User: This site on the target, Group-specific protein, mixes exposed hydrophobic side chains with acidic and basic ones, mostly along strands. How can a nanobody cover the greasy parts without burying charges that have no partner?

Target: MFKKIGVITLLFFLLSTNAFANTNKQIEVFDCKKEMVVQKQSLDSAIQKEAVQYAKSITGPFKNLNVVPKDGHMIKIPLSKPVPITNQWLHTTIDEVLILLPLNEKPYIMLYDDENNPHFYYVKGDPKGLLKQMNVKIN

Starting nanobody: QVQLQESGGGLVQAGGSLRLSCAASGNLEAFFLMGWYRQAPGKEREFVAAIDRLGTTRYADSVKGRFTISRDNAKNTVYLQMNSLKPEDTAVYYCASMTGQYWGQGTQVTVSS

Predicted starting complex, target first:
């Protein structure tokens, strides 16, 4: 009885965990003025950890009508494992952090909730350490 | 000044396919995150699929594996390929700029059993 259960469970875990996660998840840097991805790199656990800490530092909703910077950068950081976020605005899990870095303005983030609705927030802190870890050249 | 125009809706039998199109005009920065929502009679409008300018796609669980969203940035057009349609997919489908809060007029999809 235990051997049959263990074999089935192991096979399902092995089949489900590796193939799909690796094909769709890269860190990407988008240049808003050029309107193109200018840098791609593999997921990094340290970068993901900093992105999660950044996402947990929400200070308030971003409420401007134009949520996409005309100039600056956006950094997509997928998370290899979903992370719970609970605060006065969100009670959900997230699987990606999009960091929006407008030129000469406060940075903000976009998070998808469990229903795939986007939410935009101001955050505490300076993304400079994260950018340095990624070796991103942002002027 | 953003206009979204859906097309491709219609009547189809269960198991069939439809391809919806959403032609967009106006300020292209509003088109960073484009998506499809749907609303069946007596129900709330629900999320179906989204695609961002980076090419990342997201799907409601109810349509994963059956629906595919794509975009053609040169034509300012977003597509929803709907395969293996079920009667439960019957709804008015709305194209949306999720970042600019613009909506199309909607296109009816009816899936008969």

Reply: It has to match shape and polarity together, and each substitution tests that match against the working design, the best so far. All structures and binding effects here are predicted; none is measured. Numbering runs sequentially along each chain, without an antibody scheme.

User: The binder's R58, in CDR2, forms a salt bridge with target D95, rests on Y112 and hydrogen-bonds to N116. Suppose R58T were introduced. What would happen to binding?

Reply: It would likely weaken greatly, and no reliable pose emerges. Threonine probably lacks the reach and charge to replace arginine.

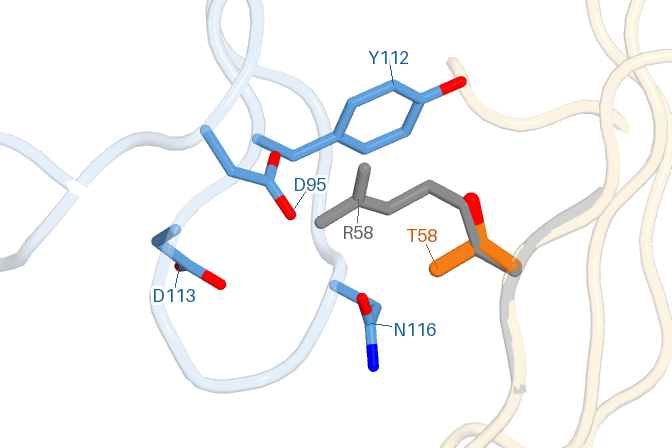
R58T overlaid on the earlier pose near D95, Y112 and N116, with the old side chain gray, the new one orange and target residues blue. Throughout, dashed lines are the polar contacts of just the one model drawn; the text goes by what most predictions agree on, which may be fewer bonds.

User: Nearby, the binder's T56 hydrogen-bonds to target K76. Does T56R compromise recognition?

Reply: Yes, severely, by prediction. The binder has no convincing placement, perhaps because a long, positive side chain crowds and repels that lysine.

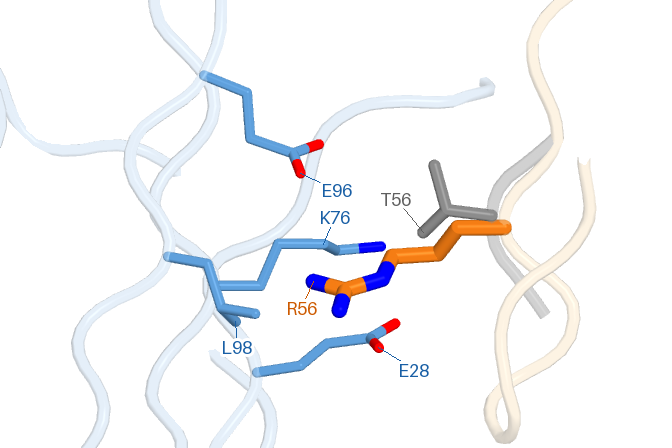
T56R overlaid on the earlier pose near target K76 and E96.

User: In CDR1, the binder's F32 lies against target V68, M74 and L98. Up, down or flat: how does F32M affect binding?

Reply: Flat, in the model. Methionine keeps V68 and M74 but loses L98, so a flexible hydrophobic chain seems an adequate stand-in. The working design keeps F32.

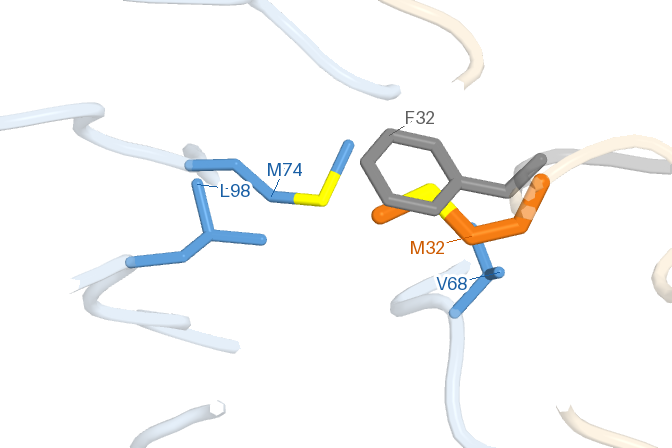
F32M beside target V68, M74 and L98.

User: The binder's D52, in CDR2, sits near target E96, a like charge. Which binds more tightly, the D52N variant or the working design?

Reply: The working design, by a wide predicted margin; the variant has no dependable pose. Removing repulsion ought to help, so that contact doesn't explain the result.

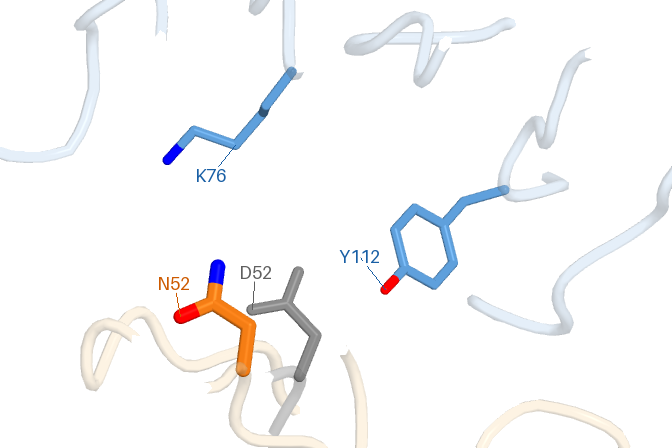
D52N near target K76 and Y112.

User: The binder's L33 touches target Y112 and P118, its L54 touches F30, and its T56 bonds to K76. With L33V, L54V and T56D, would the complex be more or less stable?

Reply: Much less stable, the prediction says, with no settled pose. The shorter valines may loosen packing, and aspartate may repel target E96, but their effects can't be separated.

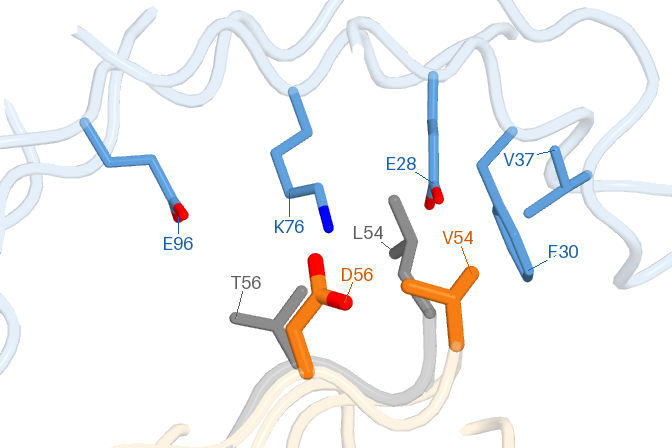
L54V and T56D overlaid on the earlier pose near target F30, K76 and E96.

User: Suppose T56S replaced the threonine that hydrogen-bonds to target K76. What would happen?

Reply: Binding would likely improve. Serine keeps the bond and also packs against K76, perhaps because losing a methyl lets it settle closer. T56S joins the working design.

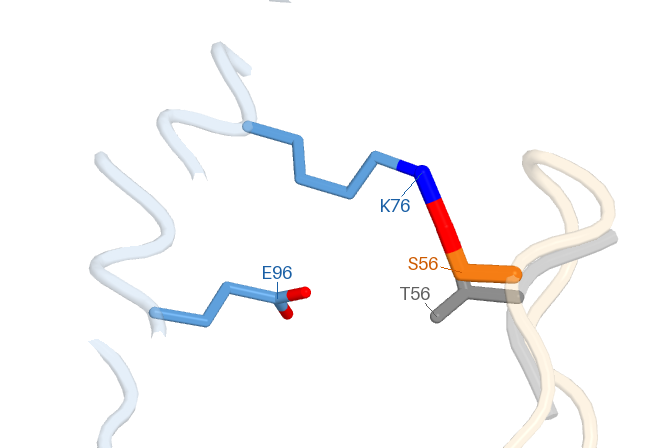
T56S beside target K76 and E96.

User: The binder's R53, in CDR2, leans on target F30 and pairs with E35. Does R53S compromise recognition?

Reply: Yes, predicted recognition suffers. Serine only grazes target E28, and the binder shifts, with its L33 leaving P118 and its L54 leaving F30. Arginine probably helps position the loop.

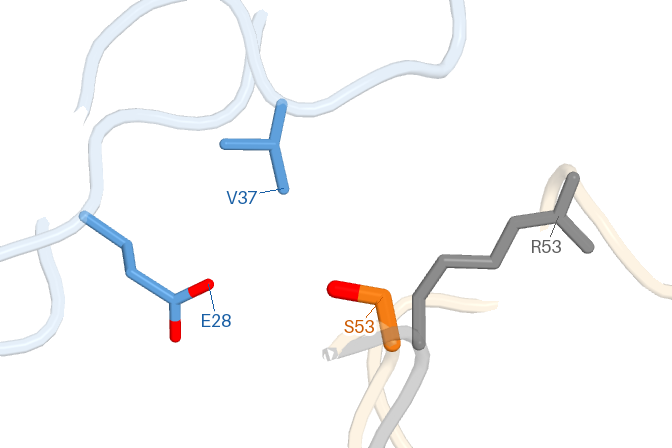
R53S near target E28 and V37, with the old binder overlaid on the new pose.

User: The binder's D52 is near target E96, its R53 meets F30 and E35, and its L54 now touches F30 and V37. Up, down or flat for D52E, R53L and L54I?

Reply: Down, as modelled. E52 hydrogen-bonds to target Y112 but remains near E96. L53 keeps F30 without the salt bridge, and I54 trades V37 for K76. The lost charge pair may matter, though it isn't tested alone.

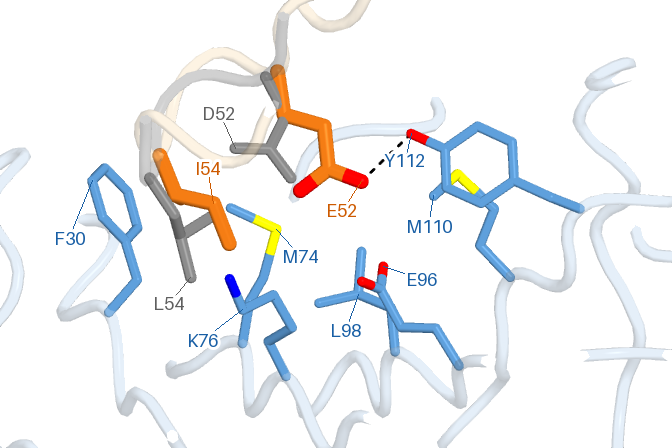
L54I and D52E near target F30, K76, E96 and Y112.

User: Take L54V alone, at the leucine touching target F30 and V37. Does the variant or the working design bind more tightly?

Reply: The working design is predicted to. Valine touches the same residues, so the contacts offer no explanation; it may simply fill the space less well.

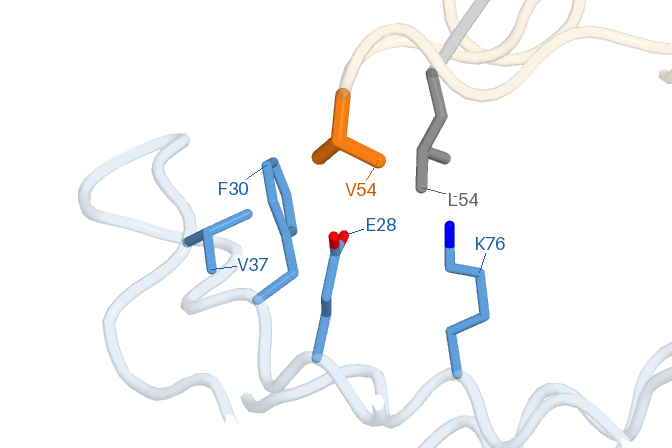
L54V beside target F30 and V37.

User: Besides D52 near target E96, the binder has M98 on P118 and Q101 without a lasting contact, both in CDR3. Would D52R, M98F and Q101G make the complex more or less stable?

Reply: Far less stable, by prediction, and the pose is uncertain. Arginine could pair with target E96, but might also repel K76. No single substitution can be blamed.

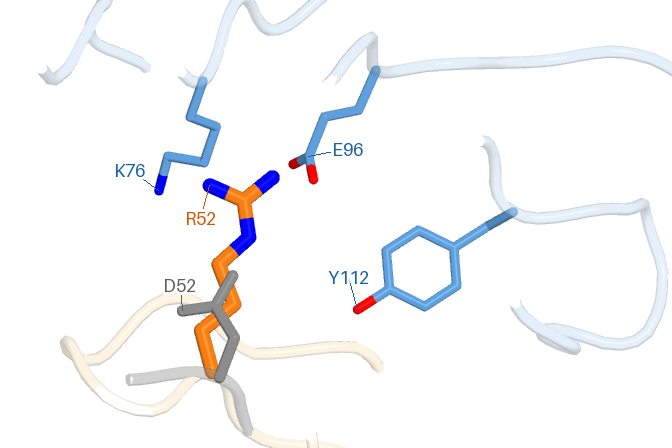
D52R overlaid on the earlier pose near target K76, E96 and Y112.

User: Suppose L54F were introduced where leucine meets target F30 and V37. What would happen?

Reply: Binding would likely strengthen. The ring reaches target E28, F30, M74, K76 and L98, apparently filling a hollow lined by hydrophobic groups and the carbon stems of charged residues. The binder's D52 gains a salt bridge to K76, while its S56 stops packing there. L54F is carried forward.

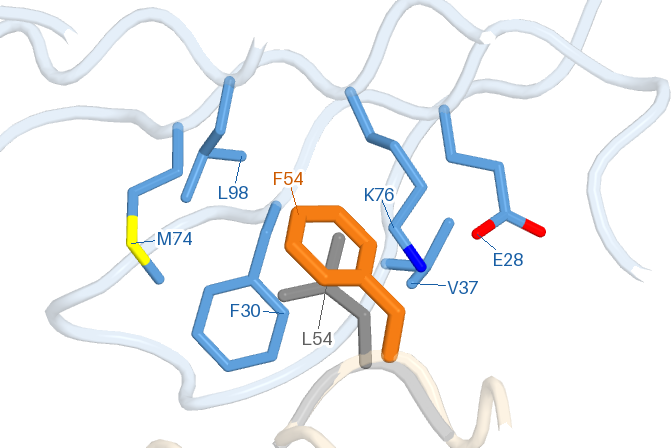
L54F among target E28, F30, M74, K76 and L98.

User: Does R58N, replacing the arginine that engages target D95, Y112 and N116, compromise recognition?

Reply: Yes, the predicted loss is large, with no trustworthy pose. Asparagine can hydrogen-bond, but like threonine it is short and neutral, which suggests polarity alone is insufficient.

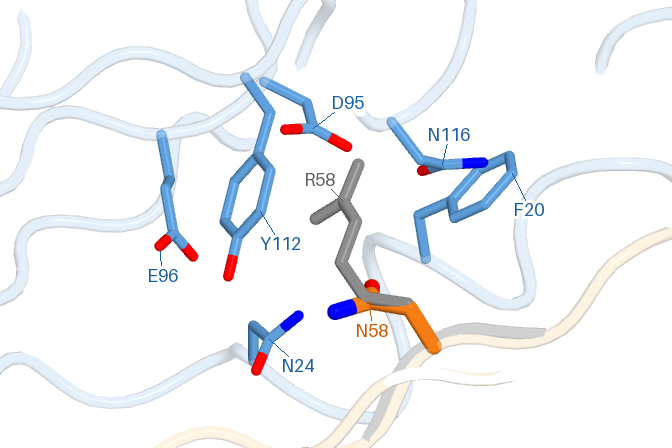
R58N overlaid on the earlier pose near target D95, Y112 and N116.

User: In the binder's CDR1, L28 and A30 make no steady contact, while L33 touches target Y112 and P118. Up, down or flat for L28F, A30S and L33F?

Reply: Up, in the prediction. F28 meets target F30, C32 and E35, F33 covers target V68, L98, M110 and F120, and S30 stays unengaged. The pose shifts: the binder's F32 trades target L98 for F30, and D52 and R53 lose their salt bridges. Broader hydrophobic coverage probably outweighs those losses, though the credit belongs to the set. All three enter the working design.

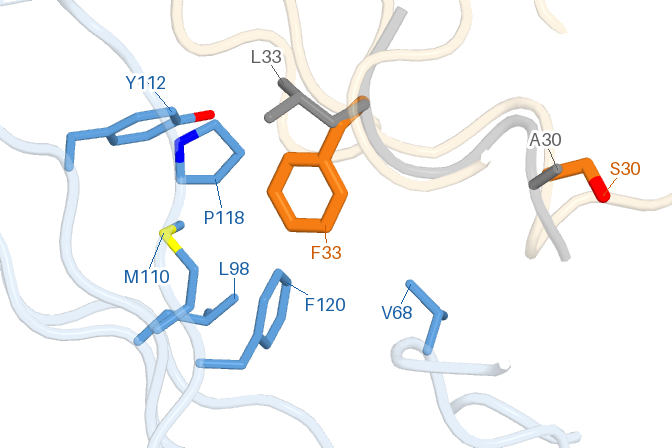
L33F and A30S, with target V68, L98, M110 and F120.

User: The binder's F54 fills the hollow by target F30, its R58 holds D95, Y112 and N116, and its Y59 brushes N116. Which binds more tightly, the working design or a variant with F54Y, R58Y and Y59T?

Reply: The working design, by far, as computed; the variant finds no clear pose. Losing R58 is a plausible cause, given the earlier single substitutions, but the others may contribute.

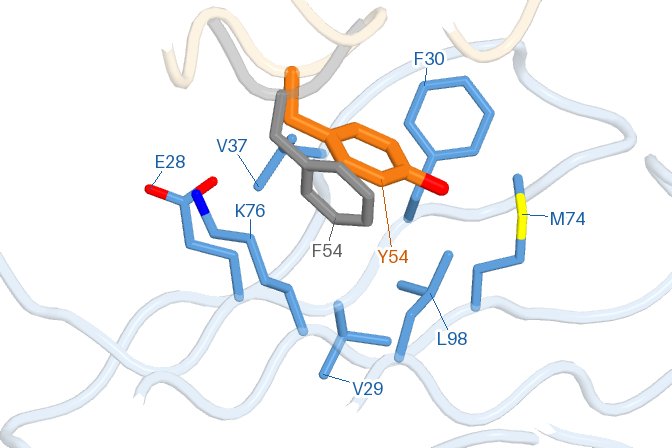
F54Y overlaid on the earlier pose near target F30, M74 and K76.

User: The binder's F32 touches target F30, V68 and M74, while its S56 and Y59 only skim K76 and N116, respectively. Would F32W, S56R and Y59F leave the complex more or less stable?

Reply: Much less stable in the model, with no reliable placement. Arginine at 56 was already unfavorable alone, and tryptophan could add crowding.

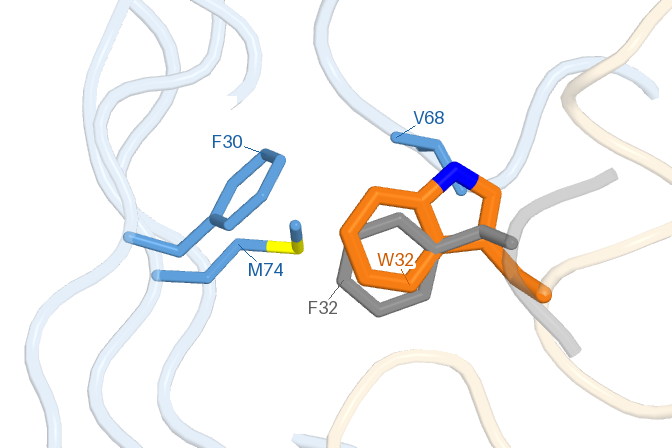
F32W beside target F30, V68 and M74.

User: The binder's F28 touches target F30, C32 and E35, its F54 occupies the hollow, and its S56 skims K76. Suppose F28L, F54L and S56T restored the starting residues. What would happen?

Reply: Probably little change in binding. L28 trades target C32 for V68, and L54 covers less but gains a backbone hydrogen bond with K76. T56 bonds to target K76 and E96, and D52 to Y112. These polar contacts may offset the lost packing. The working design stays.

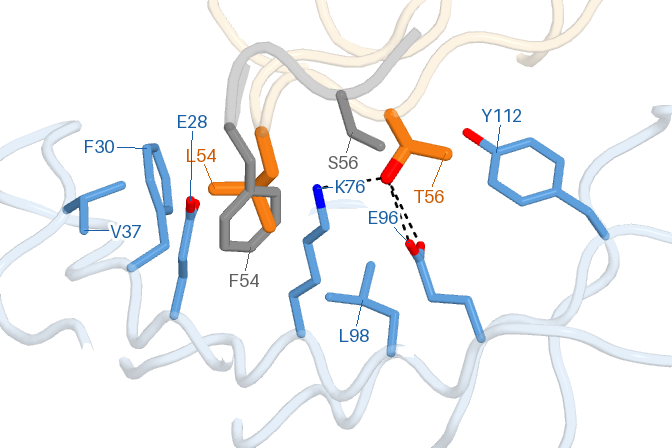
F54L and S56T near target F30, K76, E96 and Y112.

User: The binder's R53 now touches target F30 and bonds to E35's backbone, its F54 sits in the hollow, and its R58 engages D95, Y112 and N116. Do R53I, F54Y and R58K compromise recognition?

Reply: Yes, heavily, by prediction. Y54 bonds to target M74's backbone but loses L98. K58 keeps the salt bridge and I53 keeps F30, yet both lose their hydrogen bonds. Arginine's bonding may matter beyond its charge, although no substitution is isolated.

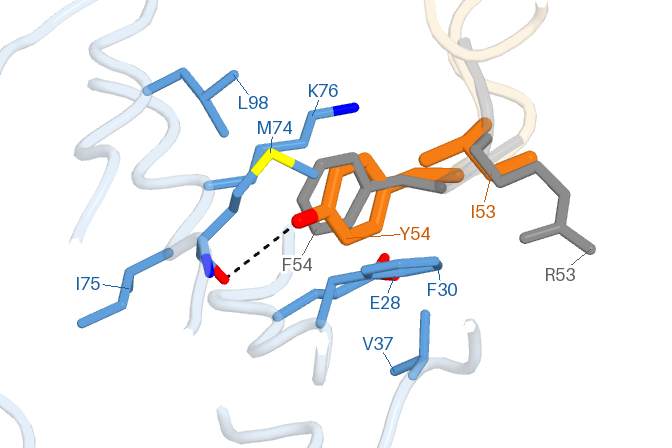
F54Y and R53I near target F30, V37, M74 and K76.

User: With the binder's R53 at target F30 and E35, its F54 in the hollow and CDR3's T99 on V67 and F120, is it up, down or flat for R53V, F54L and T99P?

Reply: Sharply down, as modelled. The pose shifts, V53 touches only target M74, and L54 keeps F30, M74 and L98. P99 adds target L65, but the binder's CDR1 rings lose some contacts. Losing R53's anchoring or stiffening CDR3 could be responsible.

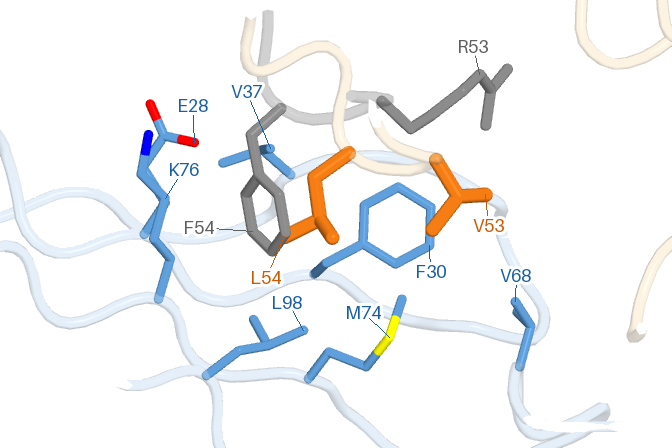
F54L and R53V near target F30, M74 and L98.

User: Which design comes out best overall?

Reply: The one carrying L28F, A30S, L33F, L54F and T56S. It is predicted to bind far better than the start, with a confidently modelled interface.

Its sequence: QVQLQESGGGLVQAGGSLRLSCAASGNFESFFFMGWYRQAPGKEREFVAAIDRFGSTRYADSVKGRFTISRDNAKNTVYLQMNSLKPEDTAVYYCASMTGQYWGQGTQVTVSS

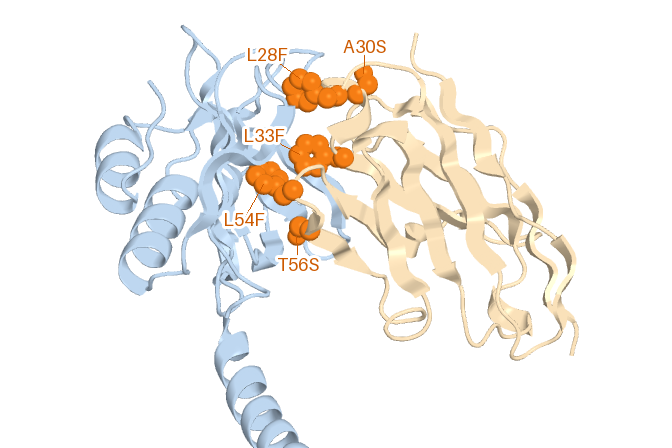
The whole final complex, with the target pale blue, the binder pale orange and side chains that differ from the start as orange spheres.

User: What does this target want from a binder?

Reply: The predictions favor broad hydrophobic coverage held in place by arginines. Phenylalanine suits binder position 54, by target F30, M74 and L98, and appears to suit 33, over target V68, M110 and F120. Position 32 accepts phenylalanine or methionine. The rings at 28 and 54 can give way to leucine when threonine returns at 56, so their value depends on context. The binder's M98 and T99 cover target P118, V67 and F120.

Among polar positions, the models favor R58 against target D95, Y112 and N116, R53 beside target F30 and E35, and a small hydroxyl side chain at 56. They also favor keeping D52, despite the neighboring target E96. They disfavor short, neutral residues at 58, serine at 53, valine at 54, arginine at 56 and asparagine at 52.